# Antibody Fv mutations against Transporter

Target, Transporter: MRTIYSTLFLTFLILLSPAAYADSPTKAELYDGIEITVNINTATAEELSALLVGVGDKKAQEIVDYRDQNGAFTTADDLVSVKGIGEATVKKNRERIQL

Starting Fv, numbered sequentially along each chain (H: heavy, L: light, target residues unprefixed): VH: QVQLQQSAAELARPGASVKMSCKASGYTPKGDYIHWIKQRPGQGLEWIGYIFPYFGTTEYNQKFRDKTTLTADKSSSTAYMQLSSLTSEDSAVYYCARRVGPNSTLKYWGQGTLVTVSA VL: QAVVTQESALTTSPGETVTLTCRSSTGADLNNNAANWVQEKPDHLFTGLIGGTSNRIPGVPARFSGSLIGDKAALTITGAQTEDEAIYFCALHKEGKYVFGGGTKLTVL

This is the structural model for those sequences.
């Protein structure tokens, strides 16, 4: 579940902050190990809107509609062809996107 | 009508570099990927890599990563491939090919650029 | 690294149905890799026929079709014509990357 995944990592990070100098990972080290990813070919519109930065419900539905009409995306950059999705949105999400 | 025009044949010495071009006409900027493919005599096709000129992003076949550099000038609709440290193994015809949209294969191919590496 | 294998040569006759196949060395990659078919005619004239395993590119004659048959990708030519004599390359595609097969020379007699 997306919410459980994100909440679990945030809670773990908060619990480790008071012990920073006793071999506990720093906030930056914990975020370096957290990968928030979403498969843009299989995810629902709800999952896309929850996990892609700058993608709301309408844009998430446009992604689903686009892949249903045009077939599976082959690269993260293919998202730029979706209505309402521009270069900035693709660049912000590049490391989150799986195919 | 889409077509790809590649630069003229190259004759080079071992150790040199060559840079070839692929000019697209009638293209659609947001959907057009330029792929590069090597064909040696008596051998099949080897995929080298691609560039997406709209963003300038590239991907390489690992075999060619240290051999090739892909660039593009989006204002002139031209992609470039540079081959460095040439050896006789680099003598081949090099094609550019255009992927248009998702699910499209490499529908449009250039005429090829022959590279001959001779001592 | 995956090796893509195709028949080296096939012979058919005008009007016959012929099927060319494409297999990955890992066998299961066809569920995760889109198969693509490219035709090479004399004088290095390349054109794409099929993308995404079964999607015929606009302008390609309807006699060309792509499918999966077991663990293979297949290009079927229903009612082959003499002009279909060519070399056909299969390419497996994942995340923008291609691996080409060795090509099948189709002769139409």
């Amino acid at each position: 579940m997306r919410t459980i995944y994100s909440t679990l990592f945030l809670t773990f990070l908060i619990l480790l902050s008071p012990a920073a100098y006793a071999d506990s990972p720093t906030k930056a080290e914990l975020y370096d190990g957290i990968e928030i990813t979403v498969n843009i070919n299989t995810a629902t519109a709800e999952e896309l809107s929850a996990l892609l930065v700058g993608v709301g419900d309408k844009k998430a539905q446009e992604i689903v509609d686009y892949r249903d009409q045009n077939g599976a995306f082959t690269t993260a950059d293919d998202l730029v062809s979706v209505k309402g999705i521009g270069e900035a949105t693709v660049k912000k999400n590049r490391e989150r996107i799986q195919l | 009508q889409v077509q790809l025009q590649q630069s003229a044949a190259e004759l080079a010495r071992p150790g040199a570099s060559v840079k070839m071009s692929c000019k697209a006409s009638g293209y659609t900027p947001k959907g057009d990927y330029i792929h590069w493919i090597k064909q040696r005599p008596g051998q099949g096709l080897e995929w080298i890599g691609y560039i997406f000129p709209y963003f300038g992003t590239t991907e390489y076949n690992q075999k060619f990563r240290d051999k090739t550099t892909l660039t593009a000038d989006k204002s002139s609709s031209t992609a470039y491939m540079q081959l460095s440290s040439l050896t006789s193994e680099d003598s081949a015809v090099y094609y550019c090919a255009r992927r248009v949209g998702p699910n499209s294969t490499l529908k449009y191919w250039g005429q090829g650029t022959l590279v001959t590496v001779s001592a | 690294q995956a090796v893509v294998t195709q028949e080296s040569a096939l012979t058919t006759s005008p009007g016959e149905t012929v099927t060319l196949t494409c297999r990955s060395s890992t066998g299961a990659d066809l569920n995760n890799n889109a198969a693509n078919w490219v035709q090479e005619k004399p004088d290095h004239l390349f054109t794409g026929l099929i993308g995404g395993t079964s999607n015929r590119i606009p302008g390609v004659p309807a006699r060309f079709s792509g499918s999966l048959i077991g663990d293979k990708a297949a290009l079927t030519i229903t009612g082959a014509q003499t002009e279909d004599e060519a070399i056909y390359f299969c390419a497996l595609h994942k995340e923008g990357k291609y691996v080409f097969g060795g090509g099948t020379k189709l002769t139409v007699l």

All structures and all effects of mutations described here are computational predictions rather than measurements.

## 1. H:F55L/L:G96R

H:F55L/L:G96R gives a poorer predicted binder than the starting design. Beforehand, H:F55 in CDR-H2 rests against target D77, V80, E87 and V90, while L:G96 in CDR-L3 shares a backbone-to-backbone hydrogen bond with T74. The variant cannot be placed reliably on the target, and this trial alone does not separate the two mutations.

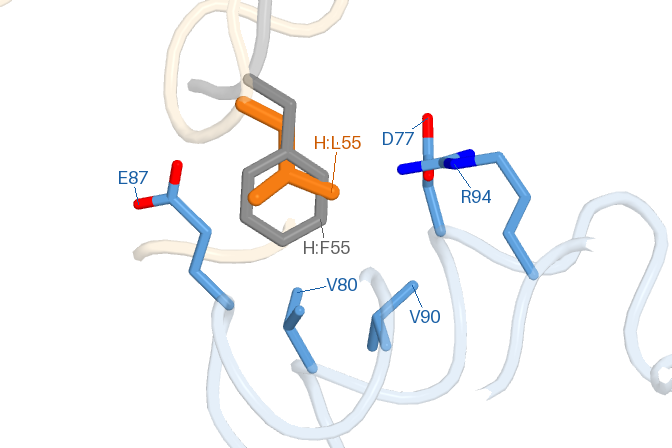
H:F55L beside target D77, V80, E87, V90 and R94, with the old side chain gray, the new one orange and target residues blue. Each close-up shows one of several predicted models, with close polar atoms joined by dashes; some don't hold up in repeat predictions, and the text doesn't count them.

## 2. H:Y50L

With H:Y50L, the Fv is less likely to bind, by the model. H:Y50 in CDR-H2 only grazes target T75, yet the leucine variant has no dependable pose. So slight a contact explains little; the tyrosine may instead support neighbouring binder loops.

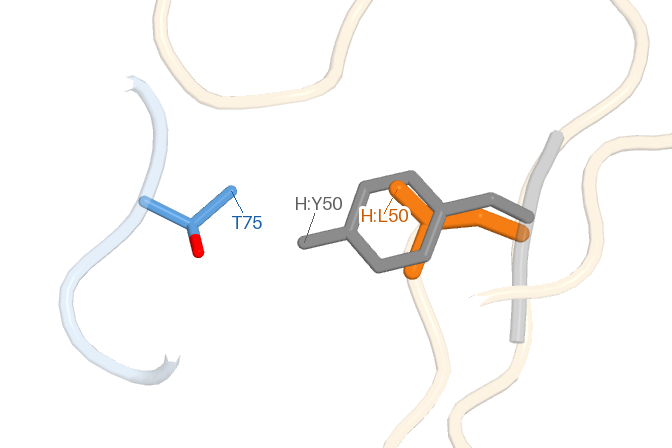
H:Y50L near target T75, with the variant superimposed on the earlier design's pose.

## 3. H:Y33K

H:Y33K is a poorer predicted binder than the running best. H:Y33 in CDR-H1 hydrogen-bonds to target T75 and D78 and also lies against T75. Lysine could in principle pair with the acidic D78, but no convincing complex emerges. A flexible, charged chain probably cannot replace a rigid ring that holds a hydroxyl in position.

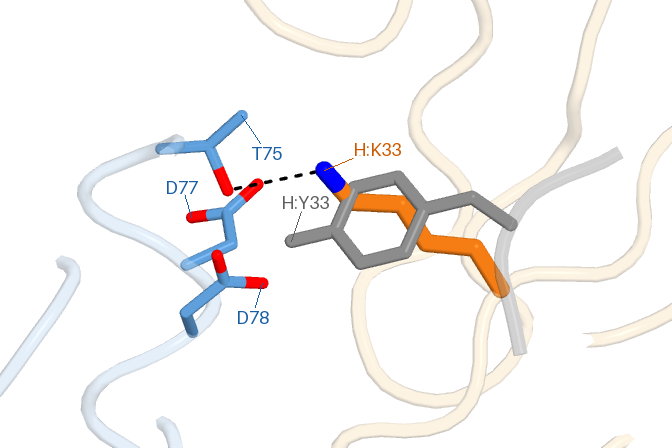
H:Y33K with target T75, D77 and D78.

## 4. H:Y33N

The model rates H:Y33N as less likely to bind, and leaves its placement uncertain. Asparagine can form hydrogen bonds, but it is much shorter than tyrosine and may not reach T75 and D78. Together with lysine, it suggests that polarity alone is insufficient at this position.

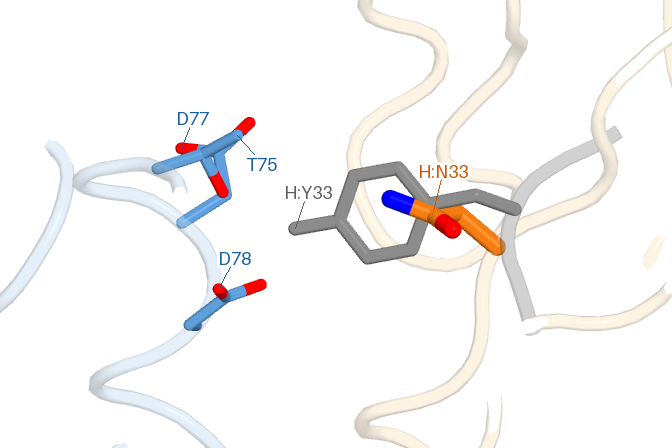
H:Y33N with target T75, D77 and D78.

## 5. H:Y50E

H:Y50E yields a poorer predicted binder. Glutamate replaces the ring that brushes target T75, and no reliable pose shows its contacts. Negative charge may be unwelcome near an acidic target surface, but neutral leucine also does worse, so loss of the tyrosine is the simpler inference.

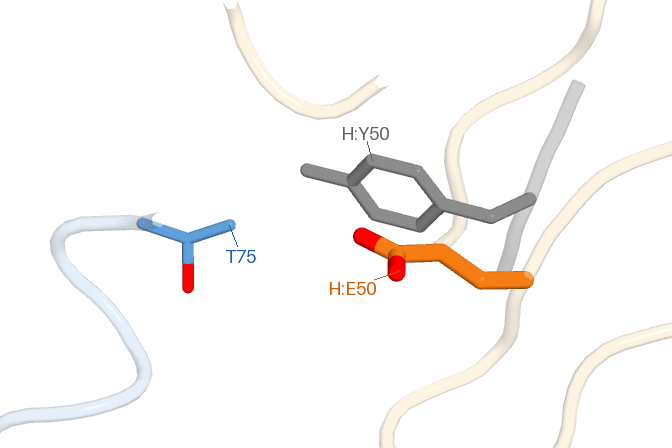
H:Y50E near target T75.

## 6. H:Y50S/L:E95Y

The double mutant H:Y50S/L:E95Y is less likely to bind, by the model. It replaces both the tyrosine beside target T75 and the CDR-L3 glutamate that leans on the target's terminal residue, L99. The new contacts are uncertain. Earlier results make H:Y50S a plausible cause, but the effect of L:E95Y is not isolated.

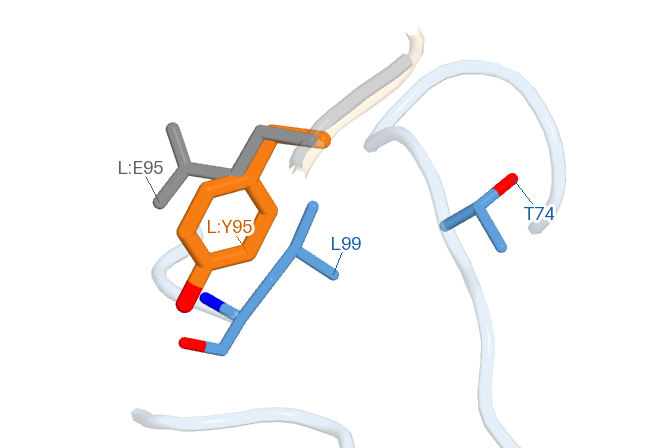
L:E95Y near target T74 and L99, with the variant superimposed on the earlier design's pose.

## 7. H:N103R/L:G96R

H:N103R/L:G96R is a poorer predicted binder, so the starting design remains the running best. In that design, H:N103 in CDR-H3 makes marginal contact with target N70, and L:G96 bonds to the backbone of T74. With two bulky arginines, the model settles on no trustworthy arrangement. L:G96R is shared with trial 1, which casts suspicion on it without clearing H:N103R.

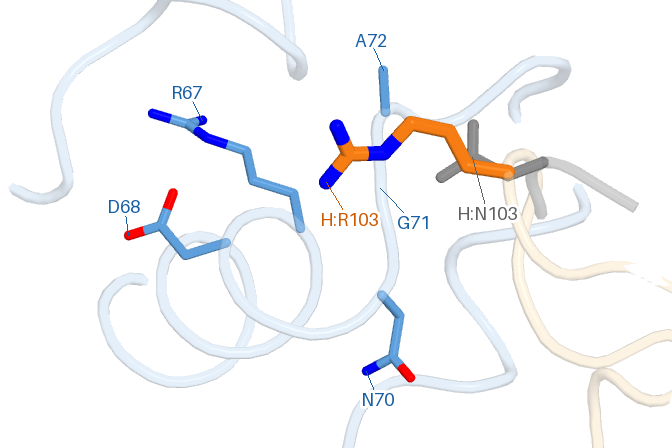
H:N103R with target R67, D68, N70, G71 and A72.

## 8. H:F55L

On its own, H:F55L gives a better predicted binder and becomes the running best. Leucine keeps the contacts with target D77, V80 and E87 and gives up V90, while nearby H:T57 gains packing against D77. A smaller hydrophobic side chain may let CDR-H2 sit more closely on this helical surface. The comparison also points to L:G96R as the damaging mutation in trial 1.

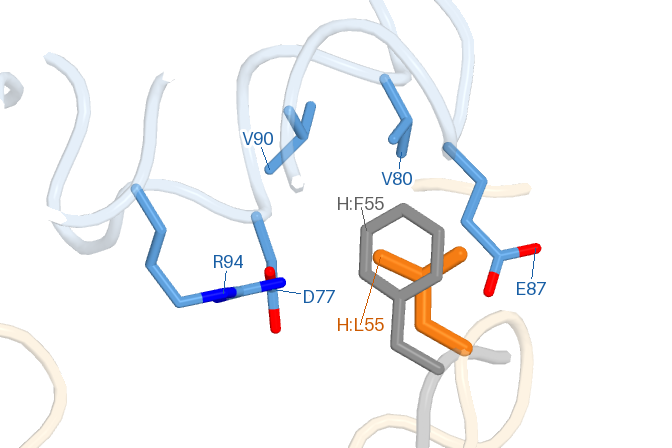
H:F55L with target D77, V80, E87, V90 and R94.

## 9. H:Y54L

Adding H:Y54L makes the running best less likely to bind, by the model. Leucine touches target V80 as tyrosine does, but the surrounding contacts shift. H:L55 trades V80 for V90, H:K30 gains a hydrogen bond to the V80 backbone, and L:G96 loses its backbone bond to T74. The aromatic ring may therefore help set the orientation of the whole Fv.

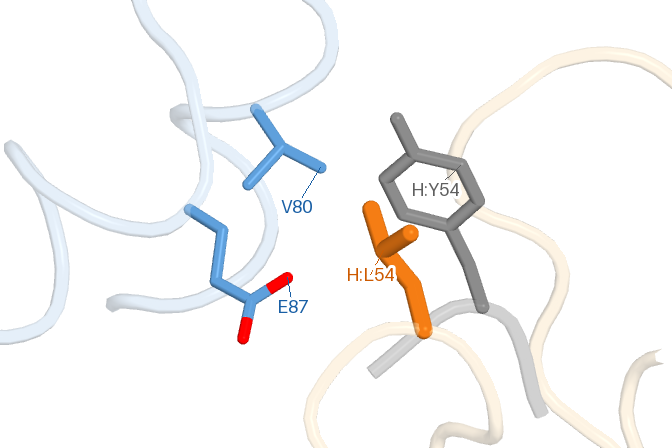
H:Y54L with target V80 and E87.

## 10. L:G96K

L:G96K produces a far poorer predicted binder, with no credible pose. The original glycine pairs its backbone with that of target T74, a close approach that is easier without a side chain. Since lysine and arginine are both unfavourable here, the site probably needs glycine's small size or flexibility, although their shared positive charge could also matter.

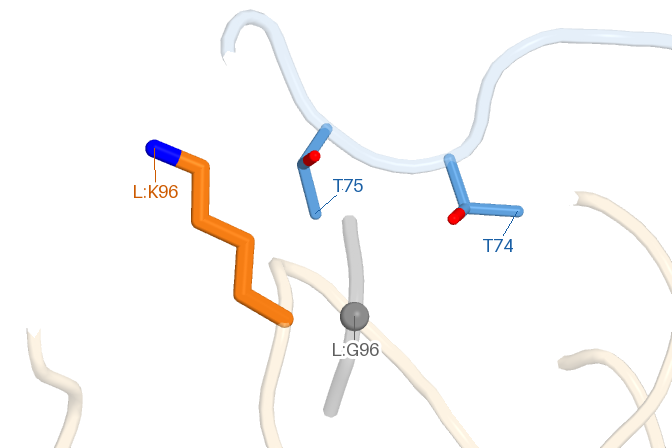
L:G96K with target T74 and T75.

## 11. H:G101P/H:N103Q

With H:G101P/H:N103Q, the design is far more likely to bind, by the model, and both mutations join H:F55L in the running best. H:G101 has no consistent target contact, whereas proline presses against D78. H:N103, which lies against G71 in the previous running best, becomes a glutamine that hydrogen-bonds to the N70 backbone. H:R99 also gains packing against T74.

Proline may stiffen CDR-H3 in a suitable shape, and glutamine's extra length may bring its amide within reach of the target backbone. Neither mutation is tested alone, so the gain belongs to the pair.

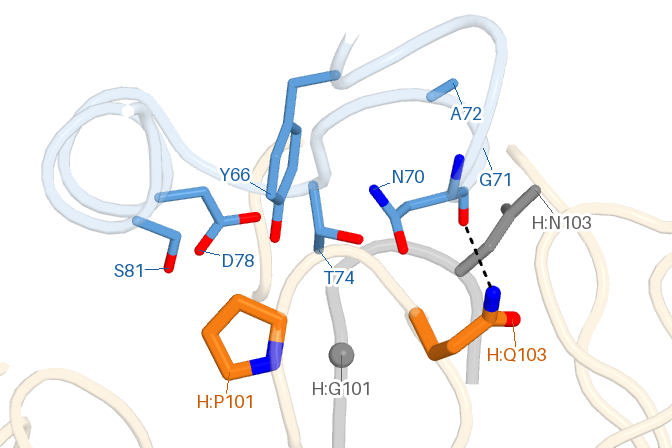
H:G101P/H:N103Q with target Y66, N70, G71, A72, T74, D78 and S81.

## 12. H:F52H

H:F52H leaves predicted binding about the same and is not carried forward. H:F52 in CDR-H2 sits against target D77 and V80, which the smaller, more polar histidine only skims. Elsewhere, H:Y33 gains contact with D77 and H:R99 a hydrogen bond to T75, while L:E95 loses contact with target L99. These gains and losses may roughly cancel.

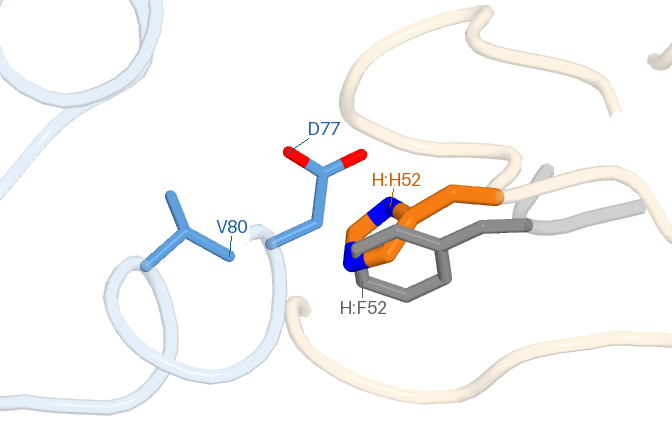
H:F52H with target D77 and V80.

## 13. H:G31K

H:G31K makes a better predicted binder and enters the running best. Glycine at this CDR-H1 position has no persistent contact, but lysine lies along target V80 and hydrogen-bonds to its backbone. Its long aliphatic stem and terminal amine seem well suited to a hydrophobic side chain beside an accessible carbonyl. No salt bridge appears, despite the acidic residues nearby.

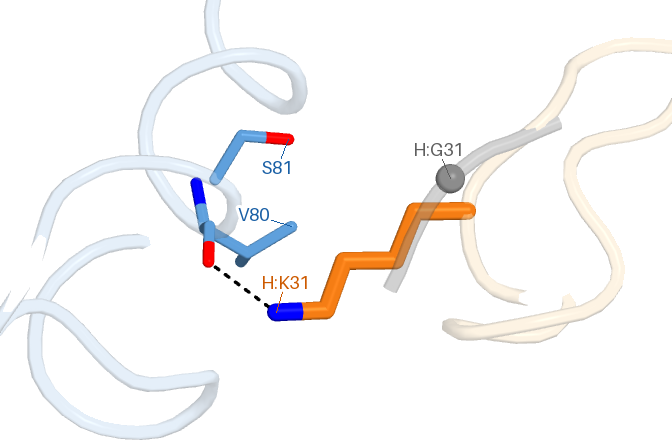
H:G31K with target V80 and S81.

## 14. H:F52H

Repeated with H:K31 present, H:F52H gives a far poorer predicted binder. Histidine again scarcely reaches D77 and V80, and H:Y33 and H:R99 make the same gains as in trial 12. This time, however, H:K31 loses its hydrogen bond to the V80 backbone, H:Y33 its packing against D78, and H:R99 its hydrogen bond to T74.

H:F52 and H:K31 both meet V80, so the phenylalanine may maintain the geometry that the lysine needs. A mutation that is neutral in one background can be costly in another.

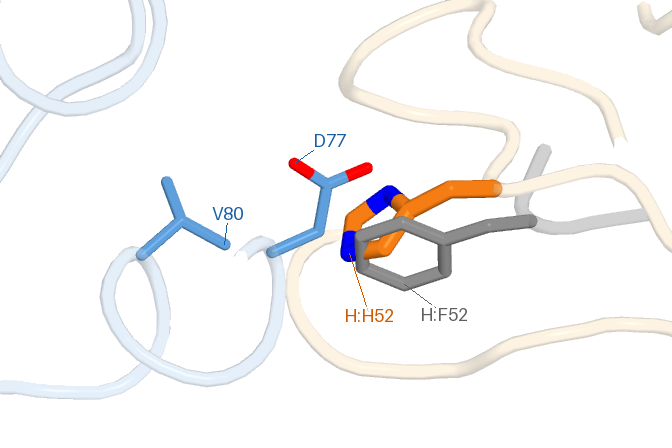
H:F52H beside target D77 and V80.

## 15. H:S104P

The H:S104P variant is about as likely to bind as the running best, by the model, and serine is retained. H:S104 in CDR-H3 contacts target T74 and bonds to it through the binder backbone; proline, which lacks an amide hydrogen, makes only glancing contact. H:P102 loses its F73 contact and T74 hydrogen bond, and H:Q103 loses its bond to N70, while H:Y33 gains packing against T75. The contacts do not explain why these losses cost so little.

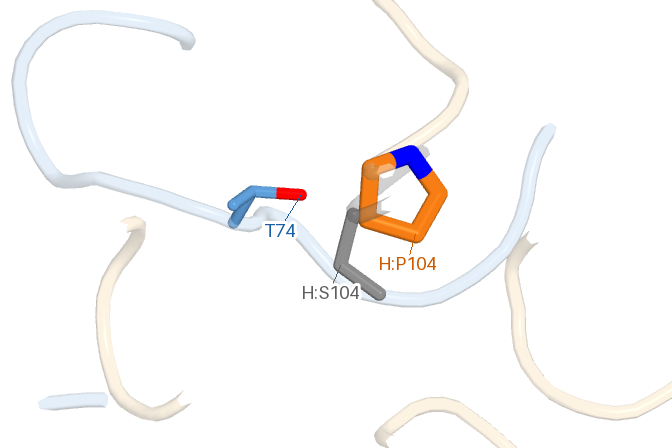
H:S104P with target T74.

## 16. L:N32E

L:N32E is a poorer predicted binder and is not kept. Neither residue at this CDR-L1 position makes steady contact with the target, but H:Q103 loses its bond to the N70 backbone and H:S104 its packing against T74. An indirect effect on CDR-H3 is possible, although similar losses are tolerated in trial 15, leaving the cause unclear.

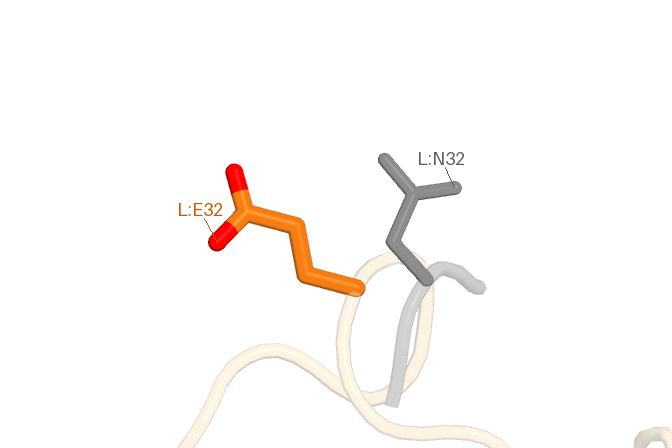
L:N32E, with the earlier binder superimposed on the new pose and no target residue near enough to draw.

## Final design and target preferences

The overall best design carries H:G31K/H:F55L/H:G101P/H:N103Q. It is a far better predicted binder than the starting Fv, and its interface is modelled with confidence.

Final sequence: VH: QVQLQQSAAELARPGASVKMSCKASGYTPKKDYIHWIKQRPGQGLEWIGYIFPYLGTTEYNQKFRDKTTLTADKSSSTAYMQLSSLTSEDSAVYYCARRVPPQSTLKYWGQGTLVTVSA VL: QAVVTQESALTTSPGETVTLTCRSSTGADLNNNAANWVQEKPDHLFTGLIGGTSNRIPGVPARFSGSLIGDKAALTITGAQTEDEAIYFCALHKEGKYVFGGGTKLTVL

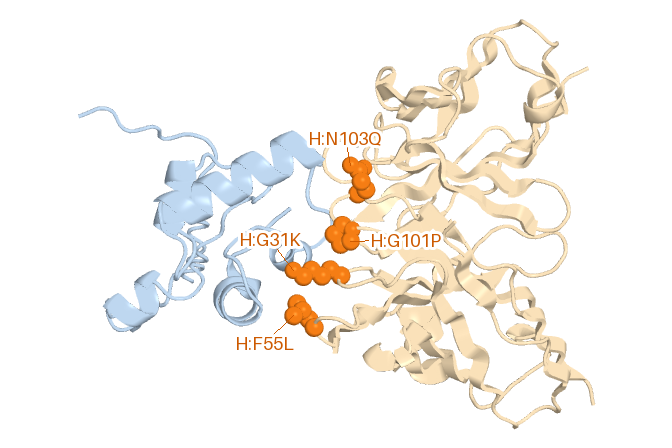
The final complex, with the target pale blue, the binder pale orange and side chains that differ from the start as orange spheres.

The predictions favour a binder that covers both the target's helical patch at D77, D78 and V80 and the adjoining loop around T74. At the centre, H:Y33 hydrogen-bonds to T75 and D78, while H:R99 forms a salt bridge with D78 and a hydrogen bond to T74. Around V80, the preferred side chains are aromatic at H:F52 and H:Y54, smaller and aliphatic at H:L55, and long with a hydrogen-bond donor at H:K31. H:T57 adds a hydrogen bond to D77.

In CDR-H3, the model prefers the rigid H:P101 together with the longer amide of H:Q103. Between them, H:P102 nestles against Y66, N70, G71 and F73. Target T74 is also held by H:S104, L:H93 and the backbone of L:G96, and L:E95 meets target L99. The roles of H:T57, H:R99, H:P102 and L:H93 rest on modelled contacts alone, since none is mutated.

The predictions disfavour long, basic side chains at L:G96, glutamate at L:N32, and histidine at H:F52 once H:K31 is present. They also favour keeping tyrosine at H:Y33, H:Y54 and H:Y50, even though the last makes little direct contact with the target.